The target was a plasmid stabilization protein from Nostocales.

Target sequence: MTPKPYILSEQAENDLAQIYAYIARDHQDAAERMLDKLLAACELLTDNPRIGQYRSDLTPLPVRFWLVHPRYFLIYRGENPVEIVRVLAANMDIARELTGE

Starting binder sequence: SRRAVKRRILEKWAVPAAASLTRLLRKSGDRRLSRAVFEWLMDEGGPEADREFLSAFGHLVSPELARFIELFRSIIRVLGAEEYRAEIEAVRDA

Structures and changes in binding were both predicted by computation, not measured in the laboratory.

## Step 1: R8→Y and K12→T

In binder helix 1, R8 and K12 both formed salt bridges with target E13, and K12 also hydrogen-bonded to target N14. Under R8→Y and K12→T, predicted affinity moved downward, and the starting design remained the parent. The variant could not be placed reliably on the target. Removing both positive charges beside the glutamate was a plausible cause.

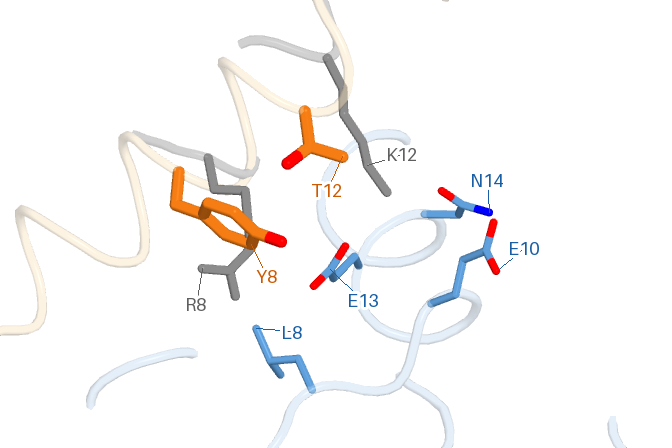
R8→Y and K12→T near target L8, E10, E13 and N14, with old side chains in gray, new ones in orange and target residues in blue. In every panel, a dashed line is a polar contact in that particular model; the text counts only contacts that most of the models share.

## Step 2: V5→M and R67→D

Binder V5, in helix 1, rested against target L39, and binder R67, in helix 4, against target R25. Together, V5→M and R67→D made for essentially unchanged predicted binding and were not kept. The methionine additionally reached target Y6 and L8, and the aspartate formed a salt bridge with R25, while binder K12 lost its hydrogen bond to target N14. The added contacts brought no evident net benefit.

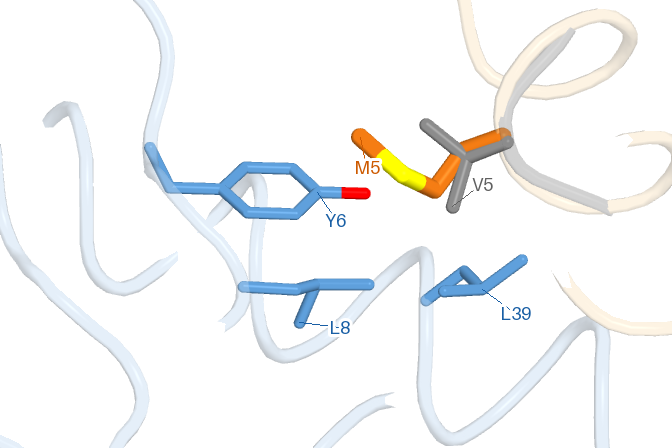
V5→M with target Y6, L8 and L39.

## Step 3: R8→N

Binder R8, which paired with target E13, was replaced alone. As a variant of the parent, R8→N was predicted to bind more weakly and was dropped. No dependable binding arrangement emerged. Asparagine, short and neutral, probably could not substitute for the salt bridge, even with binder K12 still present.

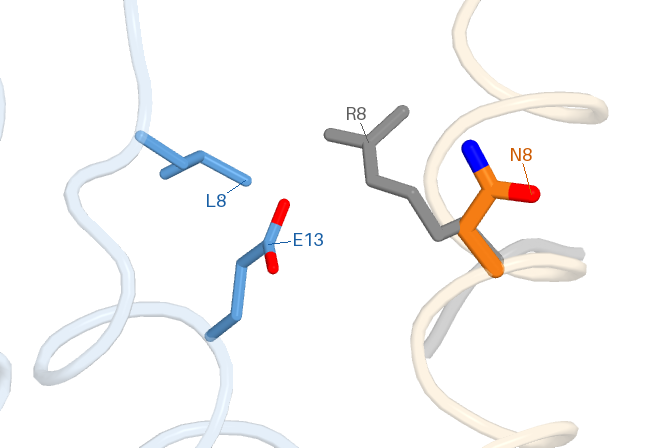
R8→N with target L8 and E13.

## Step 4: W13→L and I75→W

Binder W13, in helix 1, covered target A17, Q18 and A21 and hydrogen-bonded to the A17 backbone, while binder I75, in helix 4, grazed target Y20. Swapping in W13→L and I75→W left modelled binding about equal, and the parent stood. The leucine touched target A17, Y20 and A21 without the hydrogen bond, and the new tryptophan lay against Y20. The replacements may have been individually neutral or may have offset each other.

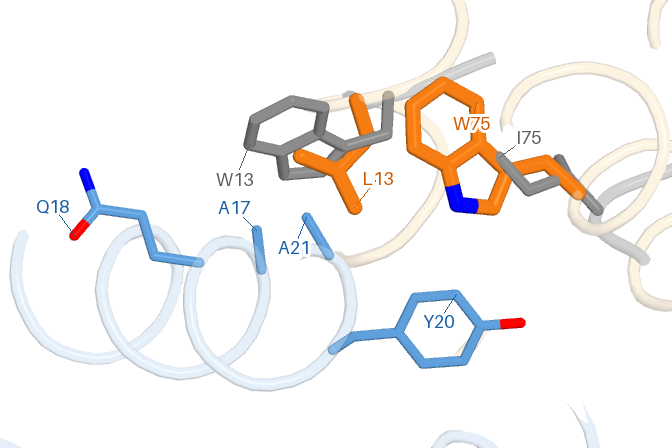
W13→L and I75→W with target A17, Q18, Y20 and A21.

## Step 5: K12→A and E70→D

Binder K12 engaged target E13 and N14, whereas binder E70, in helix 4, had no consistent partner on the target. Under K12→A and E70→D, computed affinity fell, and both were discarded. The variant's placement was uncertain. Loss of the lysine's polar contacts seemed the likelier cause, although it was not tested separately.

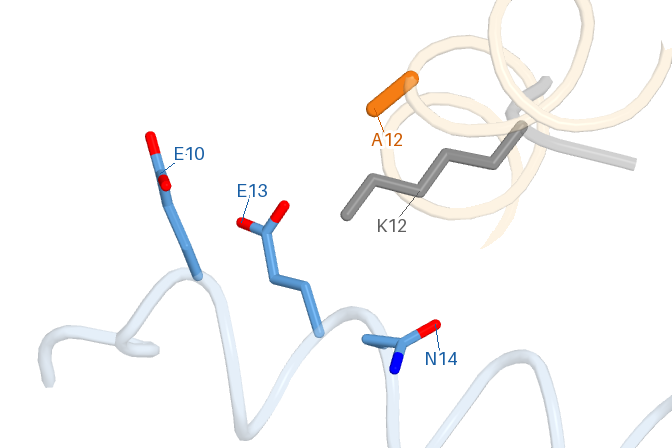
K12→A with target E10, E13 and N14.

## Step 6: R8→P

Proline took the place of binder R8, the salt-bridge partner of target E13. Against the target, R8→P made for a worse binder in the prediction and was not retained. Its contacts could not be assigned reliably. Besides removing the charge, proline may have disturbed helix 1, since it lacks a backbone amide hydrogen.

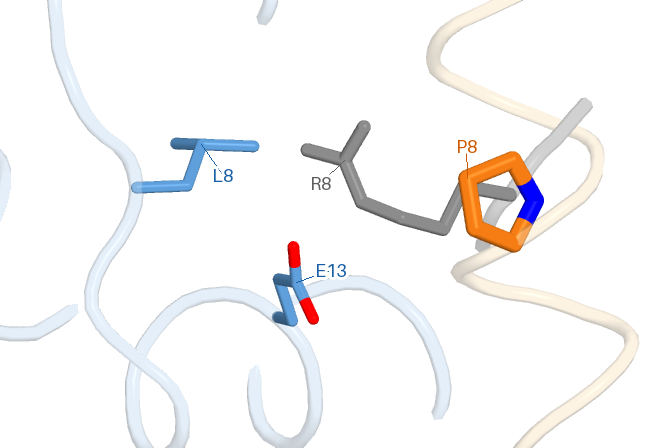
R8→P with target L8 and E13.

## Step 7: I9→F

Binder I9, in helix 1, sat against target L16 and A17. The I9→F variant was a weaker predicted binder than the parent and was set aside. It yielded no well-defined complex. Because both side chains are hydrophobic, the result suggested a problem of shape, with too little room for a rigid aromatic ring.

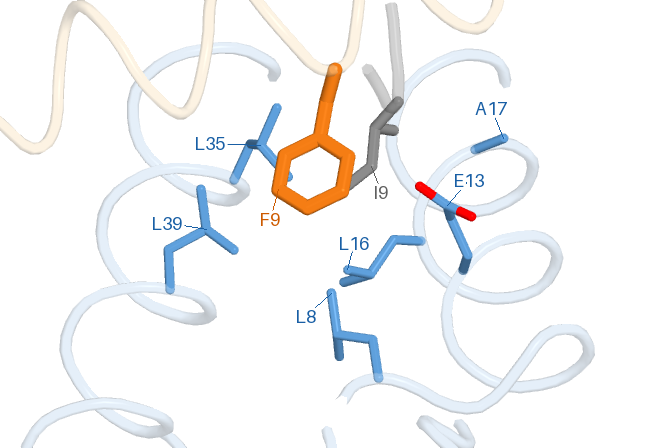
I9→F with target L8, E13, L16, A17, L35 and L39.

## Step 8: R67→G and E70→R

Binder R67 lay against the like-charged target R25, and binder E70 made no lasting target contact. Swapping in R67→G and E70→R left a far stronger predicted binder, which became the parent.

The glycine only skimmed target R25, while the new arginine lay along that residue and hydrogen-bonded to its backbone. Binder K12, F68 and L71 gained contacts with target A17, R25 and Y20, respectively, and binder W13 lost target Q18. Reduced repulsion and the new hydrogen bond may have seated helix 4 better, but neither replacement could be credited alone.

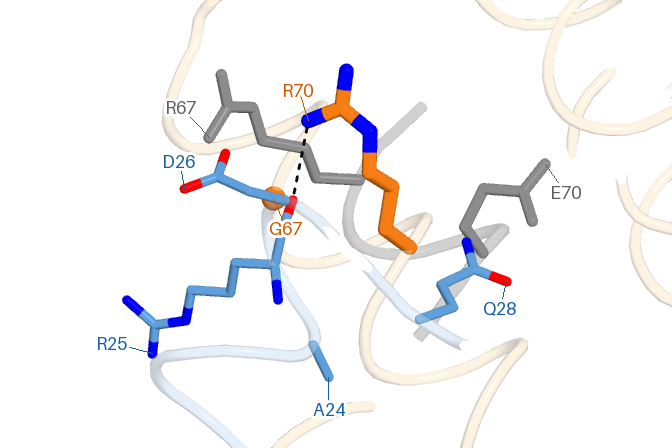
R67→G and E70→R with target A24, R25, D26 and Q28.

## Step 9: W13→I

Binder W13 still touched target A17 and A21 and donated a hydrogen bond to the A17 backbone. Under W13→I, predicted affinity moved upward, and the replacement was carried forward. The isoleucine kept only a nonpolar contact with A17, and binder I9 lost contact with target L35, so the contacts did not explain the gain. A compact side chain may have fitted more easily, although leucine, tried alongside I75→W, had brought no net improvement.

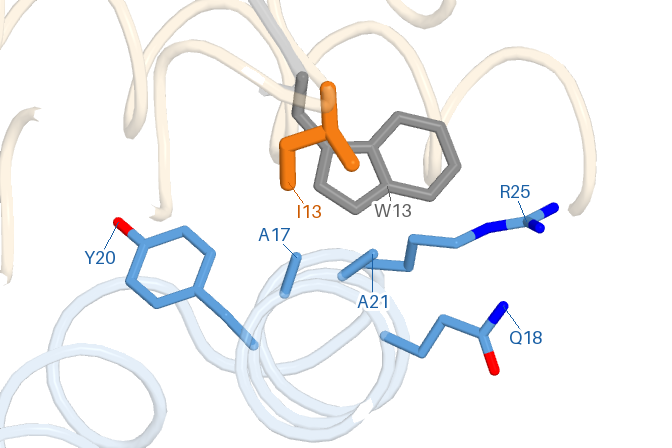
W13→I with target A17, Q18, Y20, A21 and R25.

## Step 10: V5→T

Binder V5 abutted target L39. The V5→T replacement made for about the same computed affinity and was not adopted. Threonine, close to valine in shape, preserved the contact, which suggested that this site could accommodate a hydroxyl group.

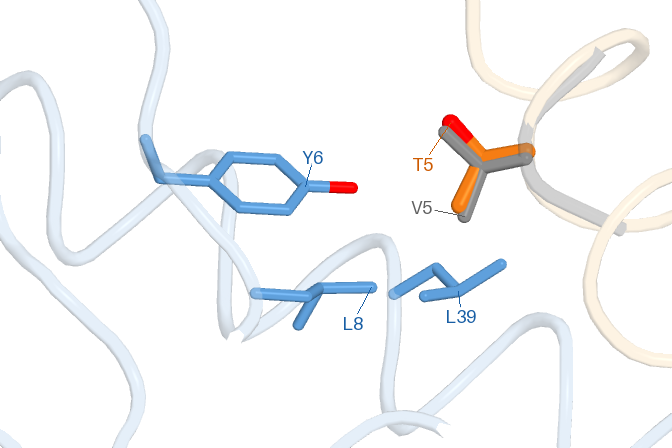
V5→T with target Y6, L8 and L39.

## Step 11: R8→K

In the parent, binder R8 lay against target E13 and formed a salt bridge with it. The R8→K variant was predicted to be an equally effective binder, and arginine stayed. Lysine maintained both interactions. Set beside the earlier tyrosine, asparagine and proline variants, this pointed to a long, positively charged side chain as the feature that mattered.

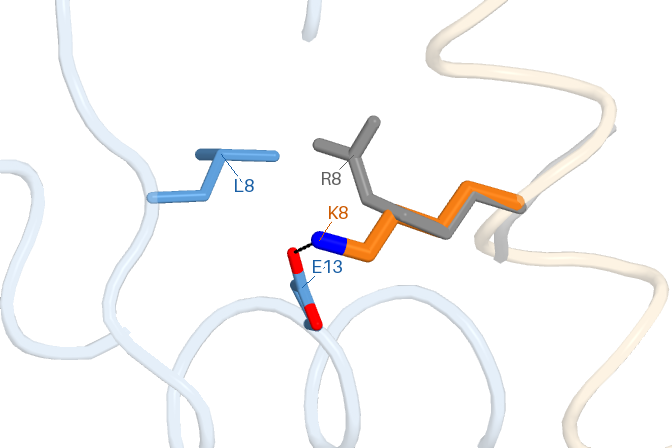
R8→K with target L8 and E13.

## Step 12: L71→P

Binder L71, in helix 4, nestled among target Y20, A21 and R25. Swapping in L71→P weakened modelled binding, so leucine was retained. The proline touched target A24 and R25 but no longer Y20 or A21, and binder F68 and R70 lost contacts with target R25 and D26, respectively. Both a smaller nonpolar surface and a distorted helix may have contributed.

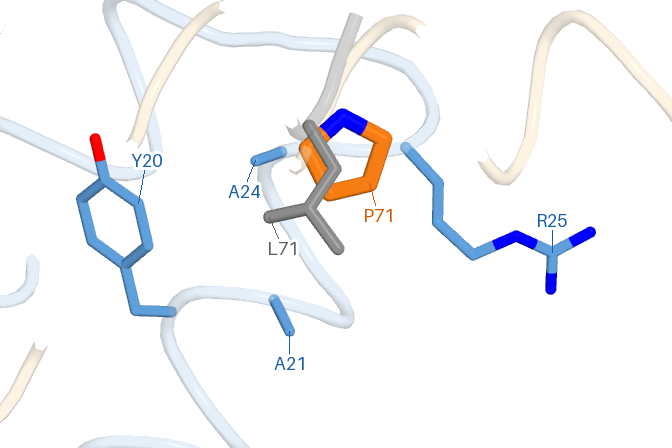
L71→P with target Y20, A21, A24 and R25.

## Step 13: L10→V

Binder L10, in helix 1, leaned on target Y20. Under L10→V, expected affinity did not move appreciably, and the parent was kept. Valine still reached Y20. Nearby, binder I9 and I13 gained contacts while binder K6 and R8 lost some, consistent with a small readjustment around the shorter side chain.

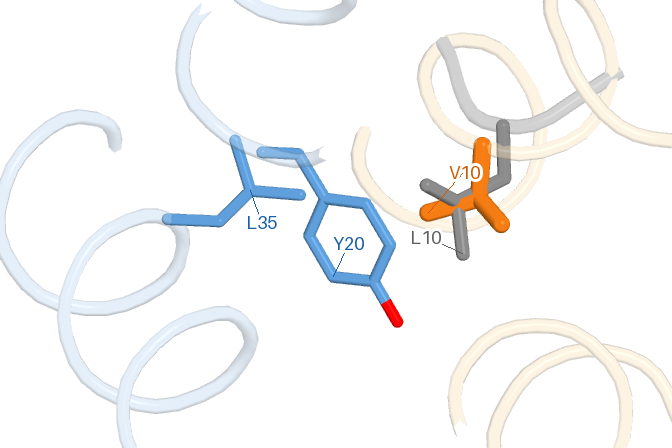
L10→V with target Y20 and L35.

## Step 14: R70→N and R77→H

Binder R70 hydrogen-bonded to the target R25 backbone and extended across R25, D26 and Q28. Farther along helix 4, binder R77 formed a salt bridge with target D29. Together, R70→N and R77→H made for a worse predicted binder and were dropped.

The asparagine kept the backbone hydrogen bond and added one to target Q28 but no longer reached D26, and the histidine found no stable partner. Losing positive charge near these target aspartates probably outweighed the new bond, though each replacement's share was unresolved.

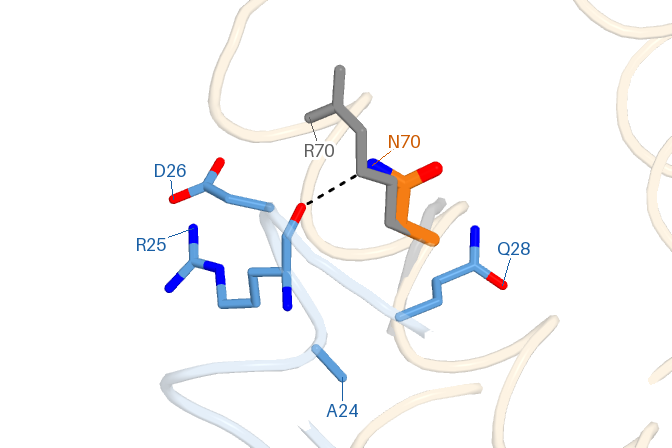
R70→N with target A24, R25, D26 and Q28.

## Step 15: F68→Y and S74→A

In helix 4, binder F68 touched target R25, while binder S74 contacted target Y20 and Q28 and hydrogen-bonded to Y20. The variant carrying F68→Y and S74→A was computed to bind about as well as the parent and was not taken forward. The tyrosine stayed against R25, and the alanine remained against Y20 and Q28 without the hydrogen bond. The serine hydroxyl thus appeared dispensable, at least in this pairing.

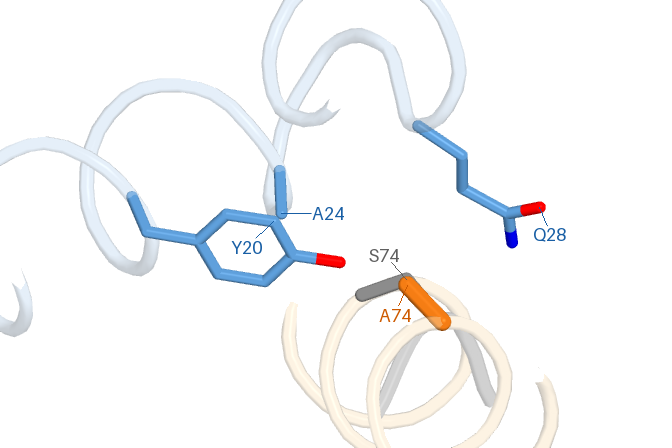
S74→A with target Y20, A24 and Q28.

## Step 16: W40→Y and F68→E

Binder W40, in helix 2, had no persistent target contact, and binder F68 rested on target R25. Swapping in W40→Y and F68→E left a stronger predicted binder, and both were kept. The tyrosine hydrogen-bonded to target Q28, the glutamate formed a salt bridge with R25, and binder S74 gained a backbone hydrogen bond to target Y20. Better polar complementarity was the likely reason, although the two replacements were not separated.

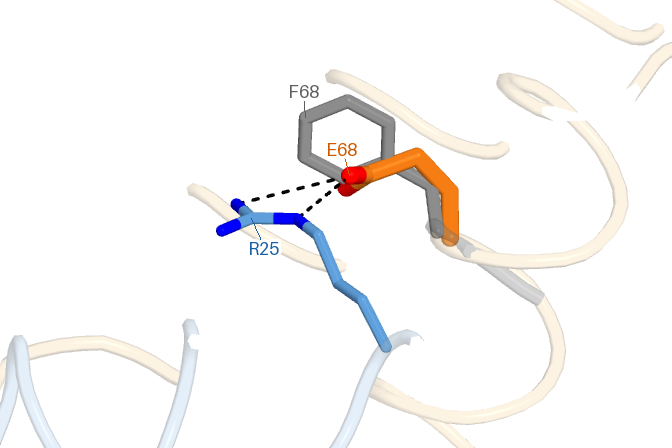
F68→E with target R25.

## Final design and interface preferences

The best design overall carried W13→I, W40→Y, R67→G, F68→E and E70→R. It was predicted to bind far better than the starting design, and its interface was modelled with confidence.

Final binder sequence: SRRAVKRRILEKIAVPAAASLTRLLRKSGDRRLSRAVFEYLMDEGGPEADREFLSAFGHLVSPELAGEIRLFRSIIRVLGAEEYRAEIEAVRDA

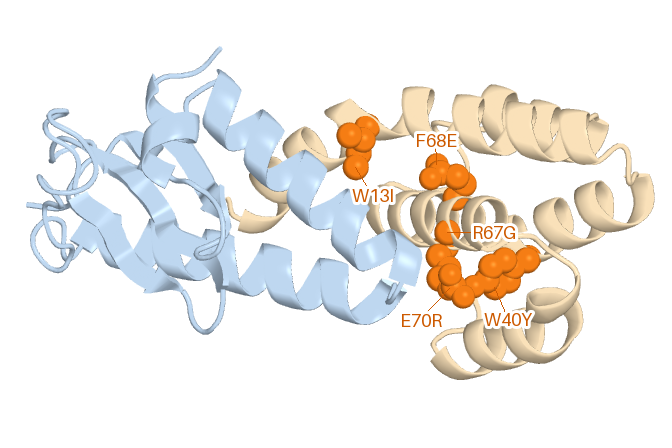
The final complex, with the target in pale blue, the binder in pale orange and side chains that differ from the start as orange spheres.

On binder helix 1, the predictions favored aliphatic side chains of moderate size at positions 9, 10 and 13, facing target L16, A17, Y20 and L35. Beside these, they favored long, positively charged residues opposite target E13: arginine or lysine at position 8 and probably lysine at 12. Binder R2 paired with target E43, and binder K6 with target E32 and D36, but neither was varied. Binder position 5 was comparatively tolerant.

On helix 4, the favored combination was glycine at 67, glutamate at 68 opposite target R25, arginine at 70 reaching the R25 backbone, and leucine at 71 against target Y20 and A21. Tyrosine at binder position 40 added a hydrogen bond to target Q28. Apart from position 71, the evidence for this group came from paired replacements. The predictions disfavored removing the positive charges facing target E13, placing phenylalanine at binder position 9, giving up binder R70 and R77 together, and introducing proline at the contact positions tested in either helix.